The target is a ketopantoate reductase C-terminal domain-containing protein from an unclassified Streptomyces.

Target sequence: MWHKWVFIATTTTITCIAQGTIGDVAAVSGGKGFADAVLAEAAAVSGAAGHPLPDAAYVALQATVTQEGSPFAPSMYRDVLDVRPTEVEHVLASLARAAKRLDLSAPLLNAAVVRLRVHNQRVANASRPG

Starting nanobody (both chains are numbered sequentially): QVQLVESGGGPVEAGGSLRLSCAASGRRLGQYTFAWFRQAPGKEREFLSVLRPGSSSASIADSVKGRFTMSRDPAKITVYLQMNGLKPEDTAVYYCAAGKPYEESELYRPEEYDDWGQGTQVTVSS

A model of the two together, with the target as the first chain:
């Protein structure tokens, strides 16, 4: 439920901002710190919404999102690679809106939302007849 | 910036229990990492436990696992350290700390926390 949603939001934000797999991000200087910061942001929203993570679940997610060599690319990142529209409004924008209502700072989630909206606009423009 | 005030320290006999409280105030407290440290005379600050943003339970240092637990009152953002089976070697000043360390390896280091309480003394007699 919320564990799955935290995982999806975190991995989507990481990969779509950095434009690489989980493993690509984990391999660069600052990449694991970035992934940790994204997880902290998403987990805080979940916690404030009344769905805190058990420590074991948090630690497991942290290990997953910082795993060197991981080829993991969530579906929204795959849509970006395939130059297809993403479901950013359904998946990420709702979380970013929840963060605002809960008086939380979510600059990383918001950056991903903006990045993906720009992508969707470019895809839409490219498919229109002149 | 978070303001932290520890309380609940004092003298206790070996084998006894104490519950320390850390009253936190500030904005967006749910996004902070909270930790407990202690400092015995002549020693450096020792990591005891950490509660991550959005987590319902804490990671506890191996040296005190099974005896100490950390929790939070979500309604008031009060952080607790429950200490059972106390030993004379647990005698120290206990500190609550808050910060936003990003990397997992940073969670255990005192220098990664920006805000600290004044500390509360725990003295365990044999």
């Amino acid at each position: 439920m919320w564990h799955k949603w935290v995982f999806i939001a975190t991995t989507t934000t990481i990969t779509c901002i950095a434009q690489g797999t989980i493993g690509d991000v984990a391999a660069v200087s600052g990449g694991k710190g970035f992934a940790d910061a994204v997880l902290a942001e998403a987990a805080a929203v979940s916690g404030a919404a009344g769905h805190p993570l058990p420590d074991a679940a948090y630690v497991a997610l942290q290990a997953t999102v910082t795993q060197e060599g991981s080829p993991f690319a969530p579906s929204m990142y795959r849509d970006v690679l395939d130059v297809r529209p993403t479901e950013v409004e359904h998946v990420l924008a709702s979380l970013a809106r929840a963060a605002k209502r809960l008086d939380l700072s979510a600059p990383l989630l918001n950056a991903a939302v903006v990045r993906l909206r720009v992508h969707n606009q470019r895809v839409a423009n490219a498919s229109r007849p002149g | 910036q978070v303001q932290l005030v520890e309380s609940g320290g004092g003298p206790v006999e070996a084998g006894g229990s104490l519950r320390l409280s850390c009253a936190a105030s500030g904005r967006r407290l749910g996004q902070y990492t909270f930790a407990w440290f202690r400092q015995a005379p002549g020693k450096e600050r020792e990591f005891l436990s950490v509660l991550r943003p959005g987590s319902s339970s804490a990671s506890i240092a191996d040296s005190v696992k099974g005896r100490f637990t950390m929790s939070r009152d979500p309604a008031k953002i009060t952080v607790y350290l429950q200490m059972n089976g106390l030993k004379p070697e647990d005698t120290a000043v206990y500190y609550c700390a808050a910060g936003k360390p990003y990397e997992e390896s940073e969670l255990y280091r005192p220098e990664e926390y920006d805000d600290w309480g004044q500390g509360t003394q725990v003295t365990v007699s044999s």

All structures and effects on binding here are computed predictions, not measured results.

## Mutant 1: R28Q

The binder's R28, in CDR1, hydrogen-bonds to the backbone of target D103 and rests against S105. By your best estimate, does R28Q strengthen, weaken or preserve binding?

Result: It strengthens binding, by the computed estimate, and this mutant becomes the parent. Q28 gives up the hydrogen bond and lies against target D103 and L104. A shorter, neutral side chain may fit this loop more comfortably.

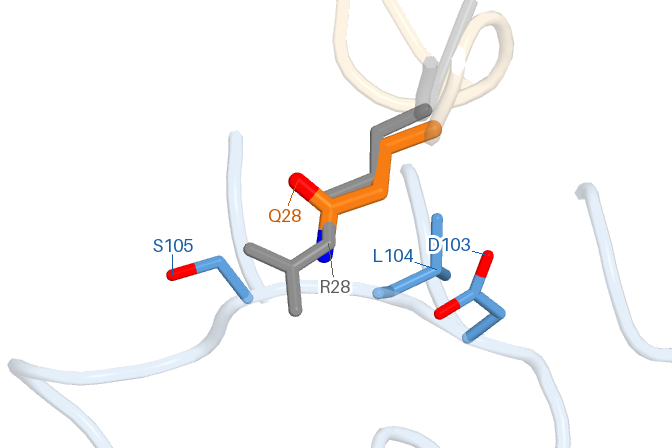
R28Q beside target D103, L104 and S105, with the old side chain gray, the new one orange and target residues blue. These views use one predicted model apiece and draw its polar contacts as dashes; the text follows the consensus of the predictions, so the two can differ.

## Mutant 2: E104Y

In the parent, CDR3 residue E104 only grazes target D36 and Q62. Explain what E104Y does to predicted binding.

Result: It greatly impairs predicted binding, so the parent stays. Y104 is just as loosely engaged, and the binder's E103 loses touch with target G33. The bulky ring may unsettle CDR3 while offering nothing in return.

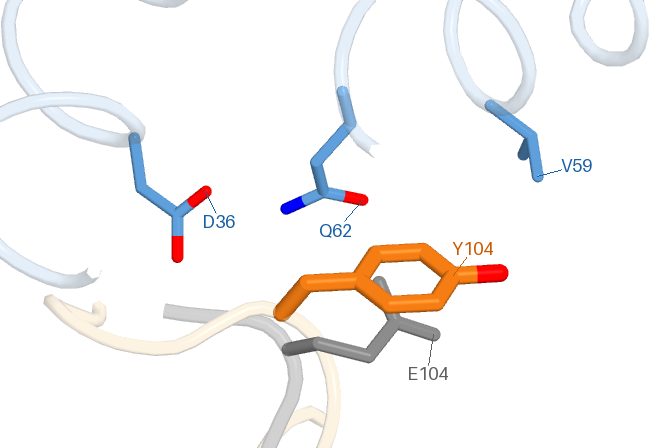
E104Y with target D36, V59 and Q62.

## Mutant 3: A58E

The binder's A58, in CDR2, makes faint contact with target D55. In your view, is A58E a gain or a loss for binding?

Result: Seemingly a large loss, and it is dropped. The mutant cannot be placed reliably on the target. Extra bulk may be unwelcome here, especially with a negative charge near D55.

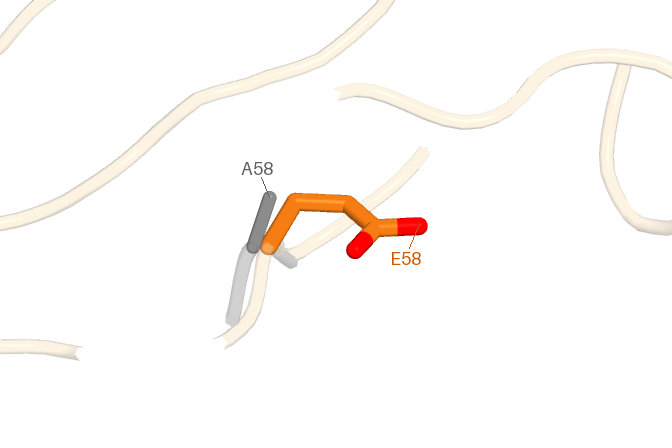
A58E, with no target residue close enough to be drawn.

## Mutant 4: Q28T

The parent's Q28 lies against target D103 and L104. Does Q28T weaken binding?

Result: Yes, severely, according to the prediction, and Q28 stays. No dependable binding mode emerges. Threonine is short and branches near the backbone, so it may lack the reach and flexibility that glutamine and arginine share.

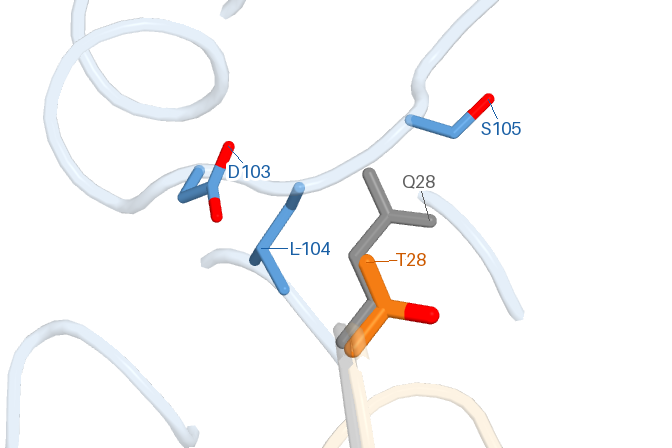
Q28T with target D103, L104 and S105.

## Mutant 5: S56G

The binder's S56, in CDR2, sits against target P52 and hydrogen-bonds to the backbone of L53 through both its own backbone and its side chain. Is S56G likely to make the binder stickier?

Result: No, it is predicted to be far less sticky and is set aside. The arrangement of the complex becomes uncertain. Glycine removes the hydroxyl and adds flexibility, either of which could loosen the pairing with L53.

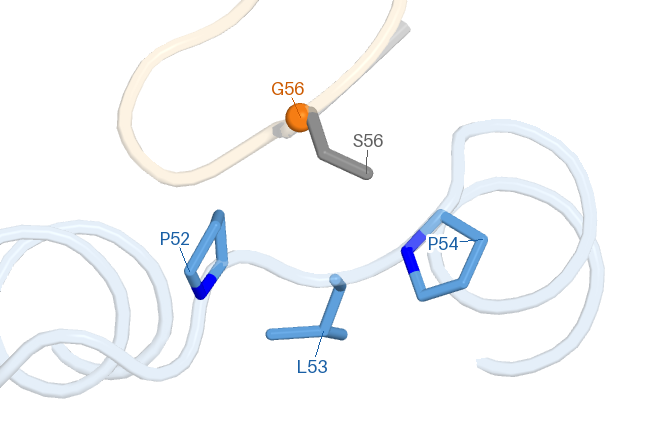
S56G with target P52, L53 and P54.

## Mutant 6: S56L

The same serine, touching target P52 and bonded to L53, now becomes a larger, nonpolar residue. Would you estimate that S56L strengthens, weakens or preserves binding?

Result: It weakens predicted binding sharply, so S56 remains. Again there is no trustworthy placement. Both a smaller and a larger replacement fare badly, which suggests that serine's compact hydroxyl group matters.

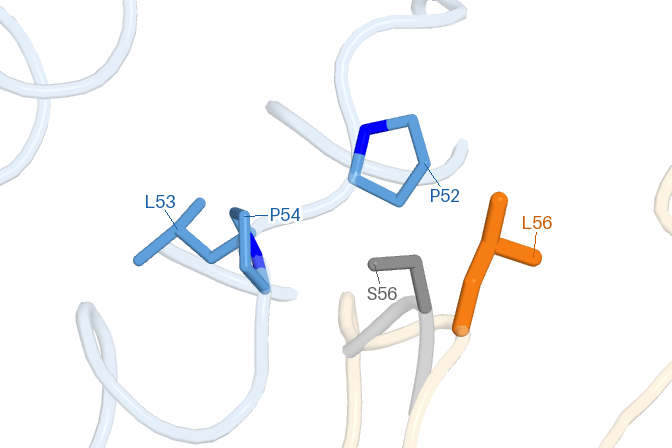
S56L with target P52, L53 and P54.

## Mutant 7: G54A

The binder's G54 forms a backbone-to-backbone hydrogen bond with target L53. What does G54A do to binding?

Result: It badly impairs modelled binding and is not kept. The mutant finds no convincing position on the target. Alanine could make the same bond in principle, so its methyl group may crowd the surface or disfavor the turn that glycine allows.

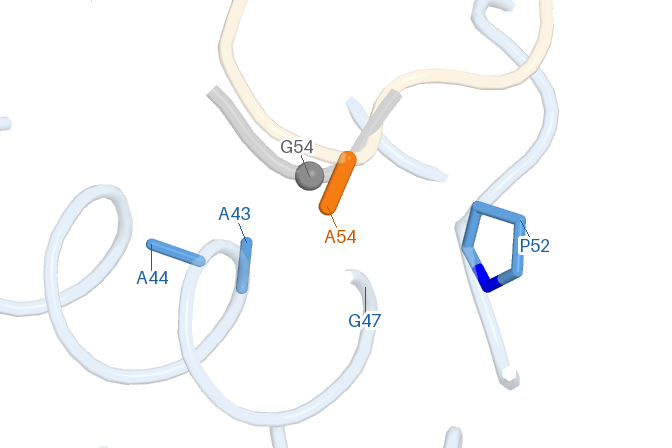
G54A laid onto the parent's pose, with target A43, A44, G47 and P52.

## Mutant 8: S55T

The binder's S55 hydrogen-bonds to the backbone of target L53. Would you call S55T a gain or a loss?

Result: A large predicted gain, and the new parent carries it along with R28Q. T55 trades that hydrogen bond for contact with target Y58, while the binder's P53 now meets target A44. The added methyl group probably fills space beside the aromatic ring and seats CDR2 more snugly.

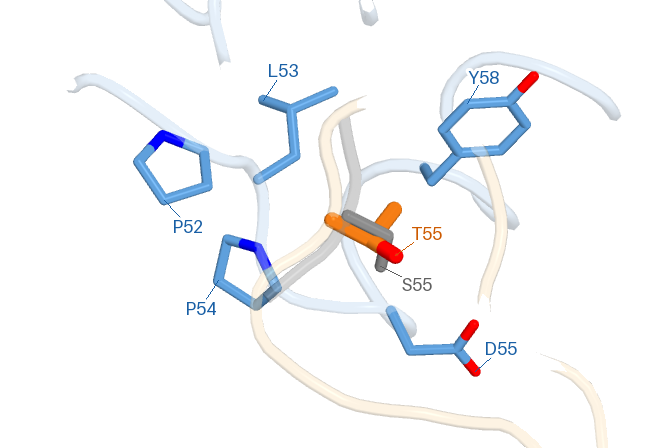
S55T with target P52, L53, P54, D55 and Y58.

## Mutant 9: E104Y on the new parent

The binder's E104 now touches target D36 and Q62, and its backbone hydrogen-bonds to D36. Does E104Y weaken binding in this setting?

Result: Yes, the prediction says it does, and E104 stays. Y104 retains the backbone bond and the Q62 contact but no longer nestles against D36. Elsewhere, binder P53 leaves target A44, and Q28 shifts from target D103 to S105. In both parents, tyrosine seems to disturb the fit without finding a new partner.

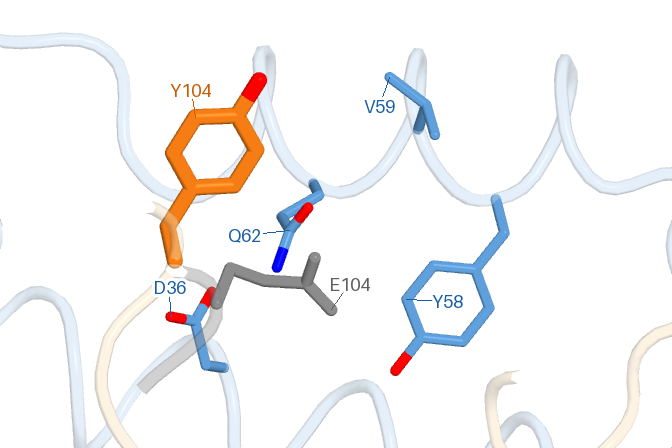
E104Y with target D36, Y58, V59 and Q62.

## Mutant 10: A58N

The binder's A58 still only brushes target D55. Is A58N likely to make the binder stickier?

Result: No, likely less sticky in the model, so the parent stands. N58 engages D55 no better, and binder P53, Y102 and E104 lose their close contact with target A44, G33 and D36, respectively. Since a neutral replacement also costs something, size probably matters here as well as charge.

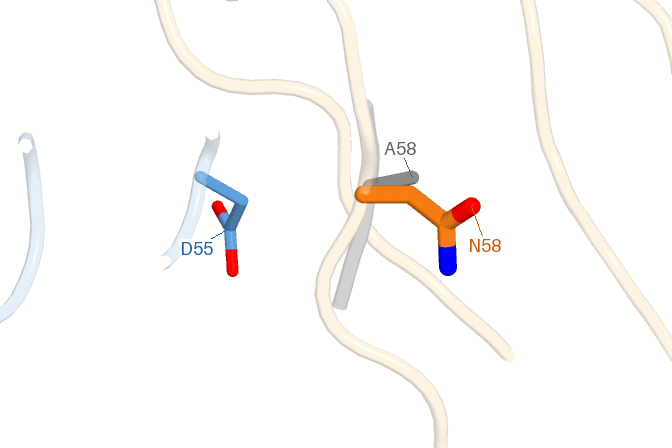
A58N with target D55.

## Mutant 11: Q31N

The binder's Q31, in CDR1, lies against target L104 and S105 and hydrogen-bonds to the backbone of S105. What is your estimate for Q31N: stronger, weaker or preserved binding?

Result: Stronger, by the computed estimate, and Q31N joins the parent. N31 keeps all these interactions, while binder Q28 adds a backbone hydrogen bond to target D103 and a contact with S105. The shorter amide may draw CDR1 closer to the target loop.

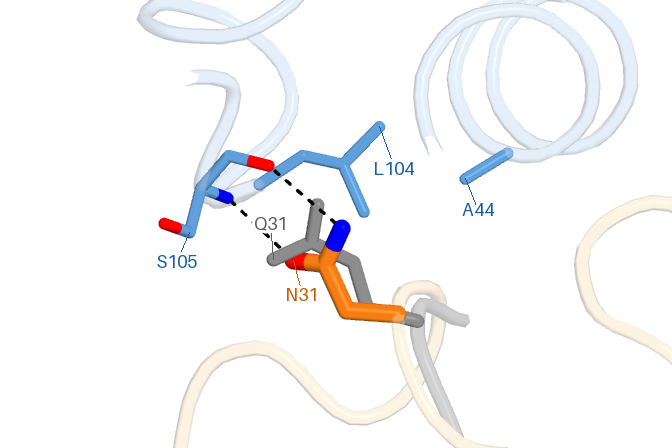
Q31N with target A44, L104 and S105.

## Mutant 12: S59I

The binder's S59 hydrogen-bonds to target D55. Explain how S59I affects binding.

Result: It impairs predicted binding and is discarded. I59 touches D55 but has no hydroxyl to offer it. CDR3 also shifts: Y102 gains contact with target D36 and A37 and a backbone bond to Q62, while E103 loses target G33 and E104 loses its D36 bond and Q62 contact. A branched, nonpolar group is presumably a poor neighbor for the D55 carboxylate.

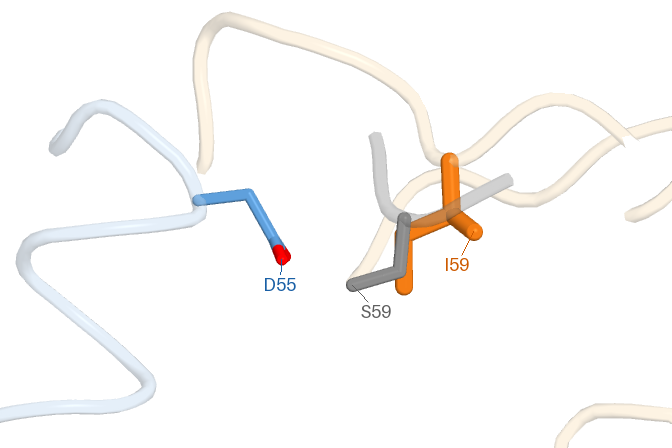
S59I with target D55.

## Mutant 13: S59Y

Starting again from the serine bonded to target D55, is S59Y a gain or a loss, in your view?

Result: Seemingly neither; the prediction is a wash, and S59 stays. Y59 hardly reaches D55. Binder Y102 gains target A37, while E103 and E104 lose the same interactions as with isoleucine. The serine's hydrogen bond therefore looks dispensable, and the contacts do not explain why tyrosine is better tolerated.

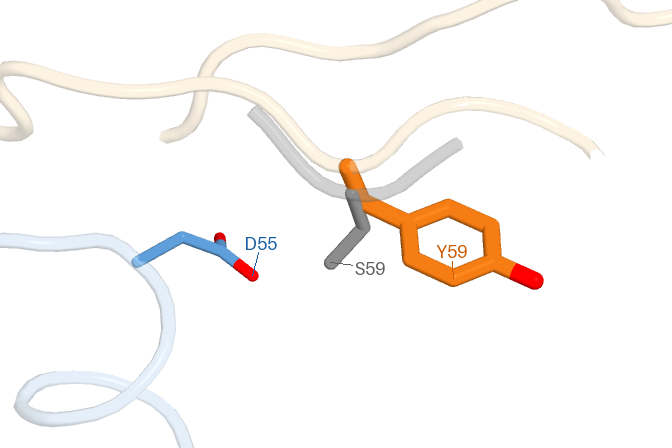
S59Y with target D55.

## Mutant 14: R27Y

The binder's R27, in CDR1, forms a salt bridge with target D103. Does R27Y weaken binding?

Result: Yes, by a wide predicted margin, so R27 is retained. Y27 makes no lasting contact with the target, binder Q28 lets go of D103, and P53 moves from target A44 to A40. The charge pair probably anchors CDR1, a job that a neutral ring cannot do.

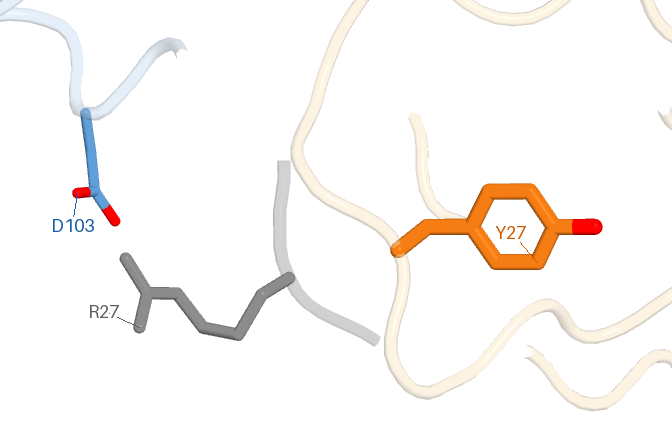
R27Y with target D103.

## Mutant 15: P53R

The binder's P53, in CDR2, rests against A44 on a target helix. Is P53R likely to make the binder stickier?

Result: No, it is expected to be much less sticky, and proline stays. R53 contacts target A40 instead, and binder E104 loses Q62. These alanines offer arginine no charged partner, and removing proline may also loosen the CDR2 turn.

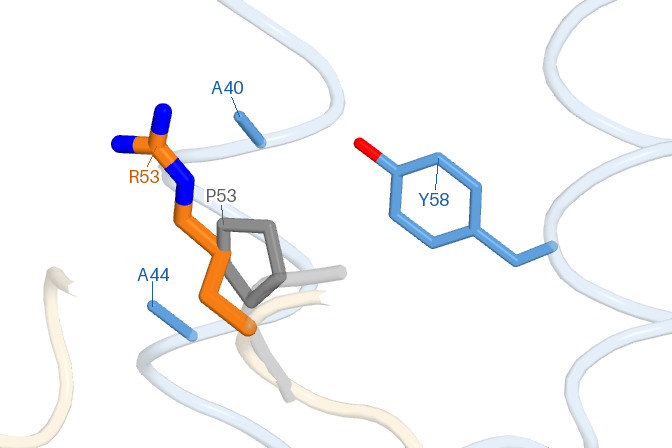
P53R with target A40, A44 and Y58.

## Mutant 16: E103Y

The binder's E103, in CDR3, sits against target G33. By your estimate, does E103Y strengthen, weaken or preserve binding?

Result: It preserves binding, by the computed estimate, and the parent is unchanged. Y103 keeps G33 and also touches target K32, with no clear benefit. This position apparently does not depend on a negative charge.

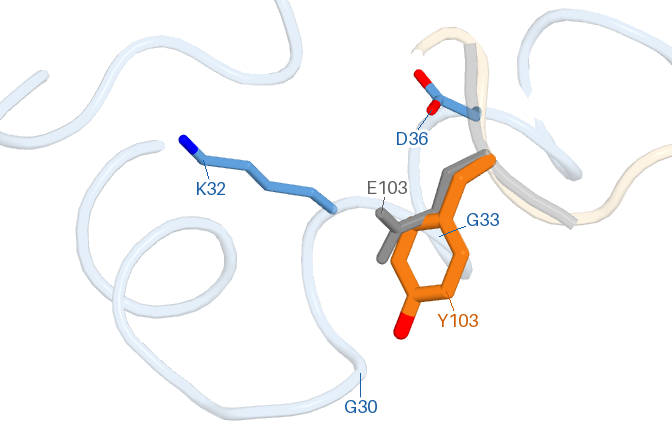
E103Y with target G30, K32, G33 and D36.

## The best design

Mutant 11, carrying R28Q, Q31N and S55T, is the best overall. Its interface is modelled with confidence, and it is predicted to bind far better than the starting nanobody.

Final sequence: QVQLVESGGGPVEAGGSLRLSCAASGRQLGNYTFAWFRQAPGKEREFLSVLRPGTSSASIADSVKGRFTMSRDPAKITVYLQMNGLKPEDTAVYYCAAGKPYEESELYRPEEYDDWGQGTQVTVSS

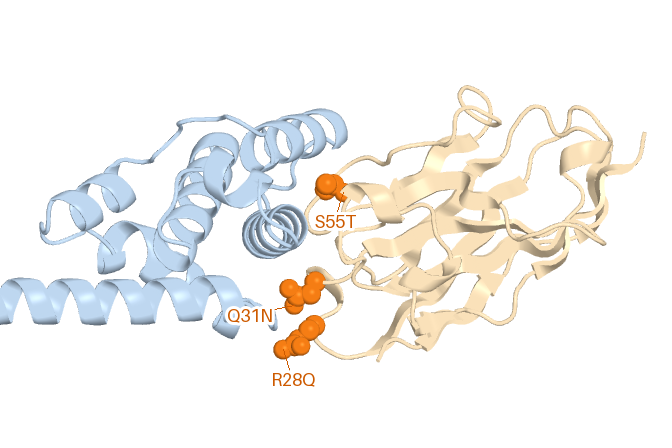
The final complex, with the target pale blue, the binder pale orange and the side chains that differ from the start as orange spheres.

## What this target wants

At the target's D103–S105 loop, the predictions favor a positive charge on the binder's R27 to pair with D103, supported by neutral amides: glutamine at 28 and the shorter asparagine at 31. Tyrosine at 27 and threonine at 28 are costly.

Around target P52–Y58, they favor a compact CDR2. The binder's R52, never varied, pairs with D55 and leans on Y58. P53 meets target A44, G54 and S56 bond to the backbone of L53, and threonine at 55 supplies contact with Y58, the largest predicted gain. Avoid arginine at 53, a side chain at 54, loss of the serine at 56, and enlarging A58, especially with an acid. Binder position 59 tolerates tyrosine better than isoleucine.

CDR3 covers target G30, G33, D36 and Q62 through Y102, E103 and E104. Here the predictions allow glutamate or tyrosine at 103 but favor glutamate at 104. Overall, they reward modest adjustments to residues already touching the target, while none of the bulky replacements tried brings a gain.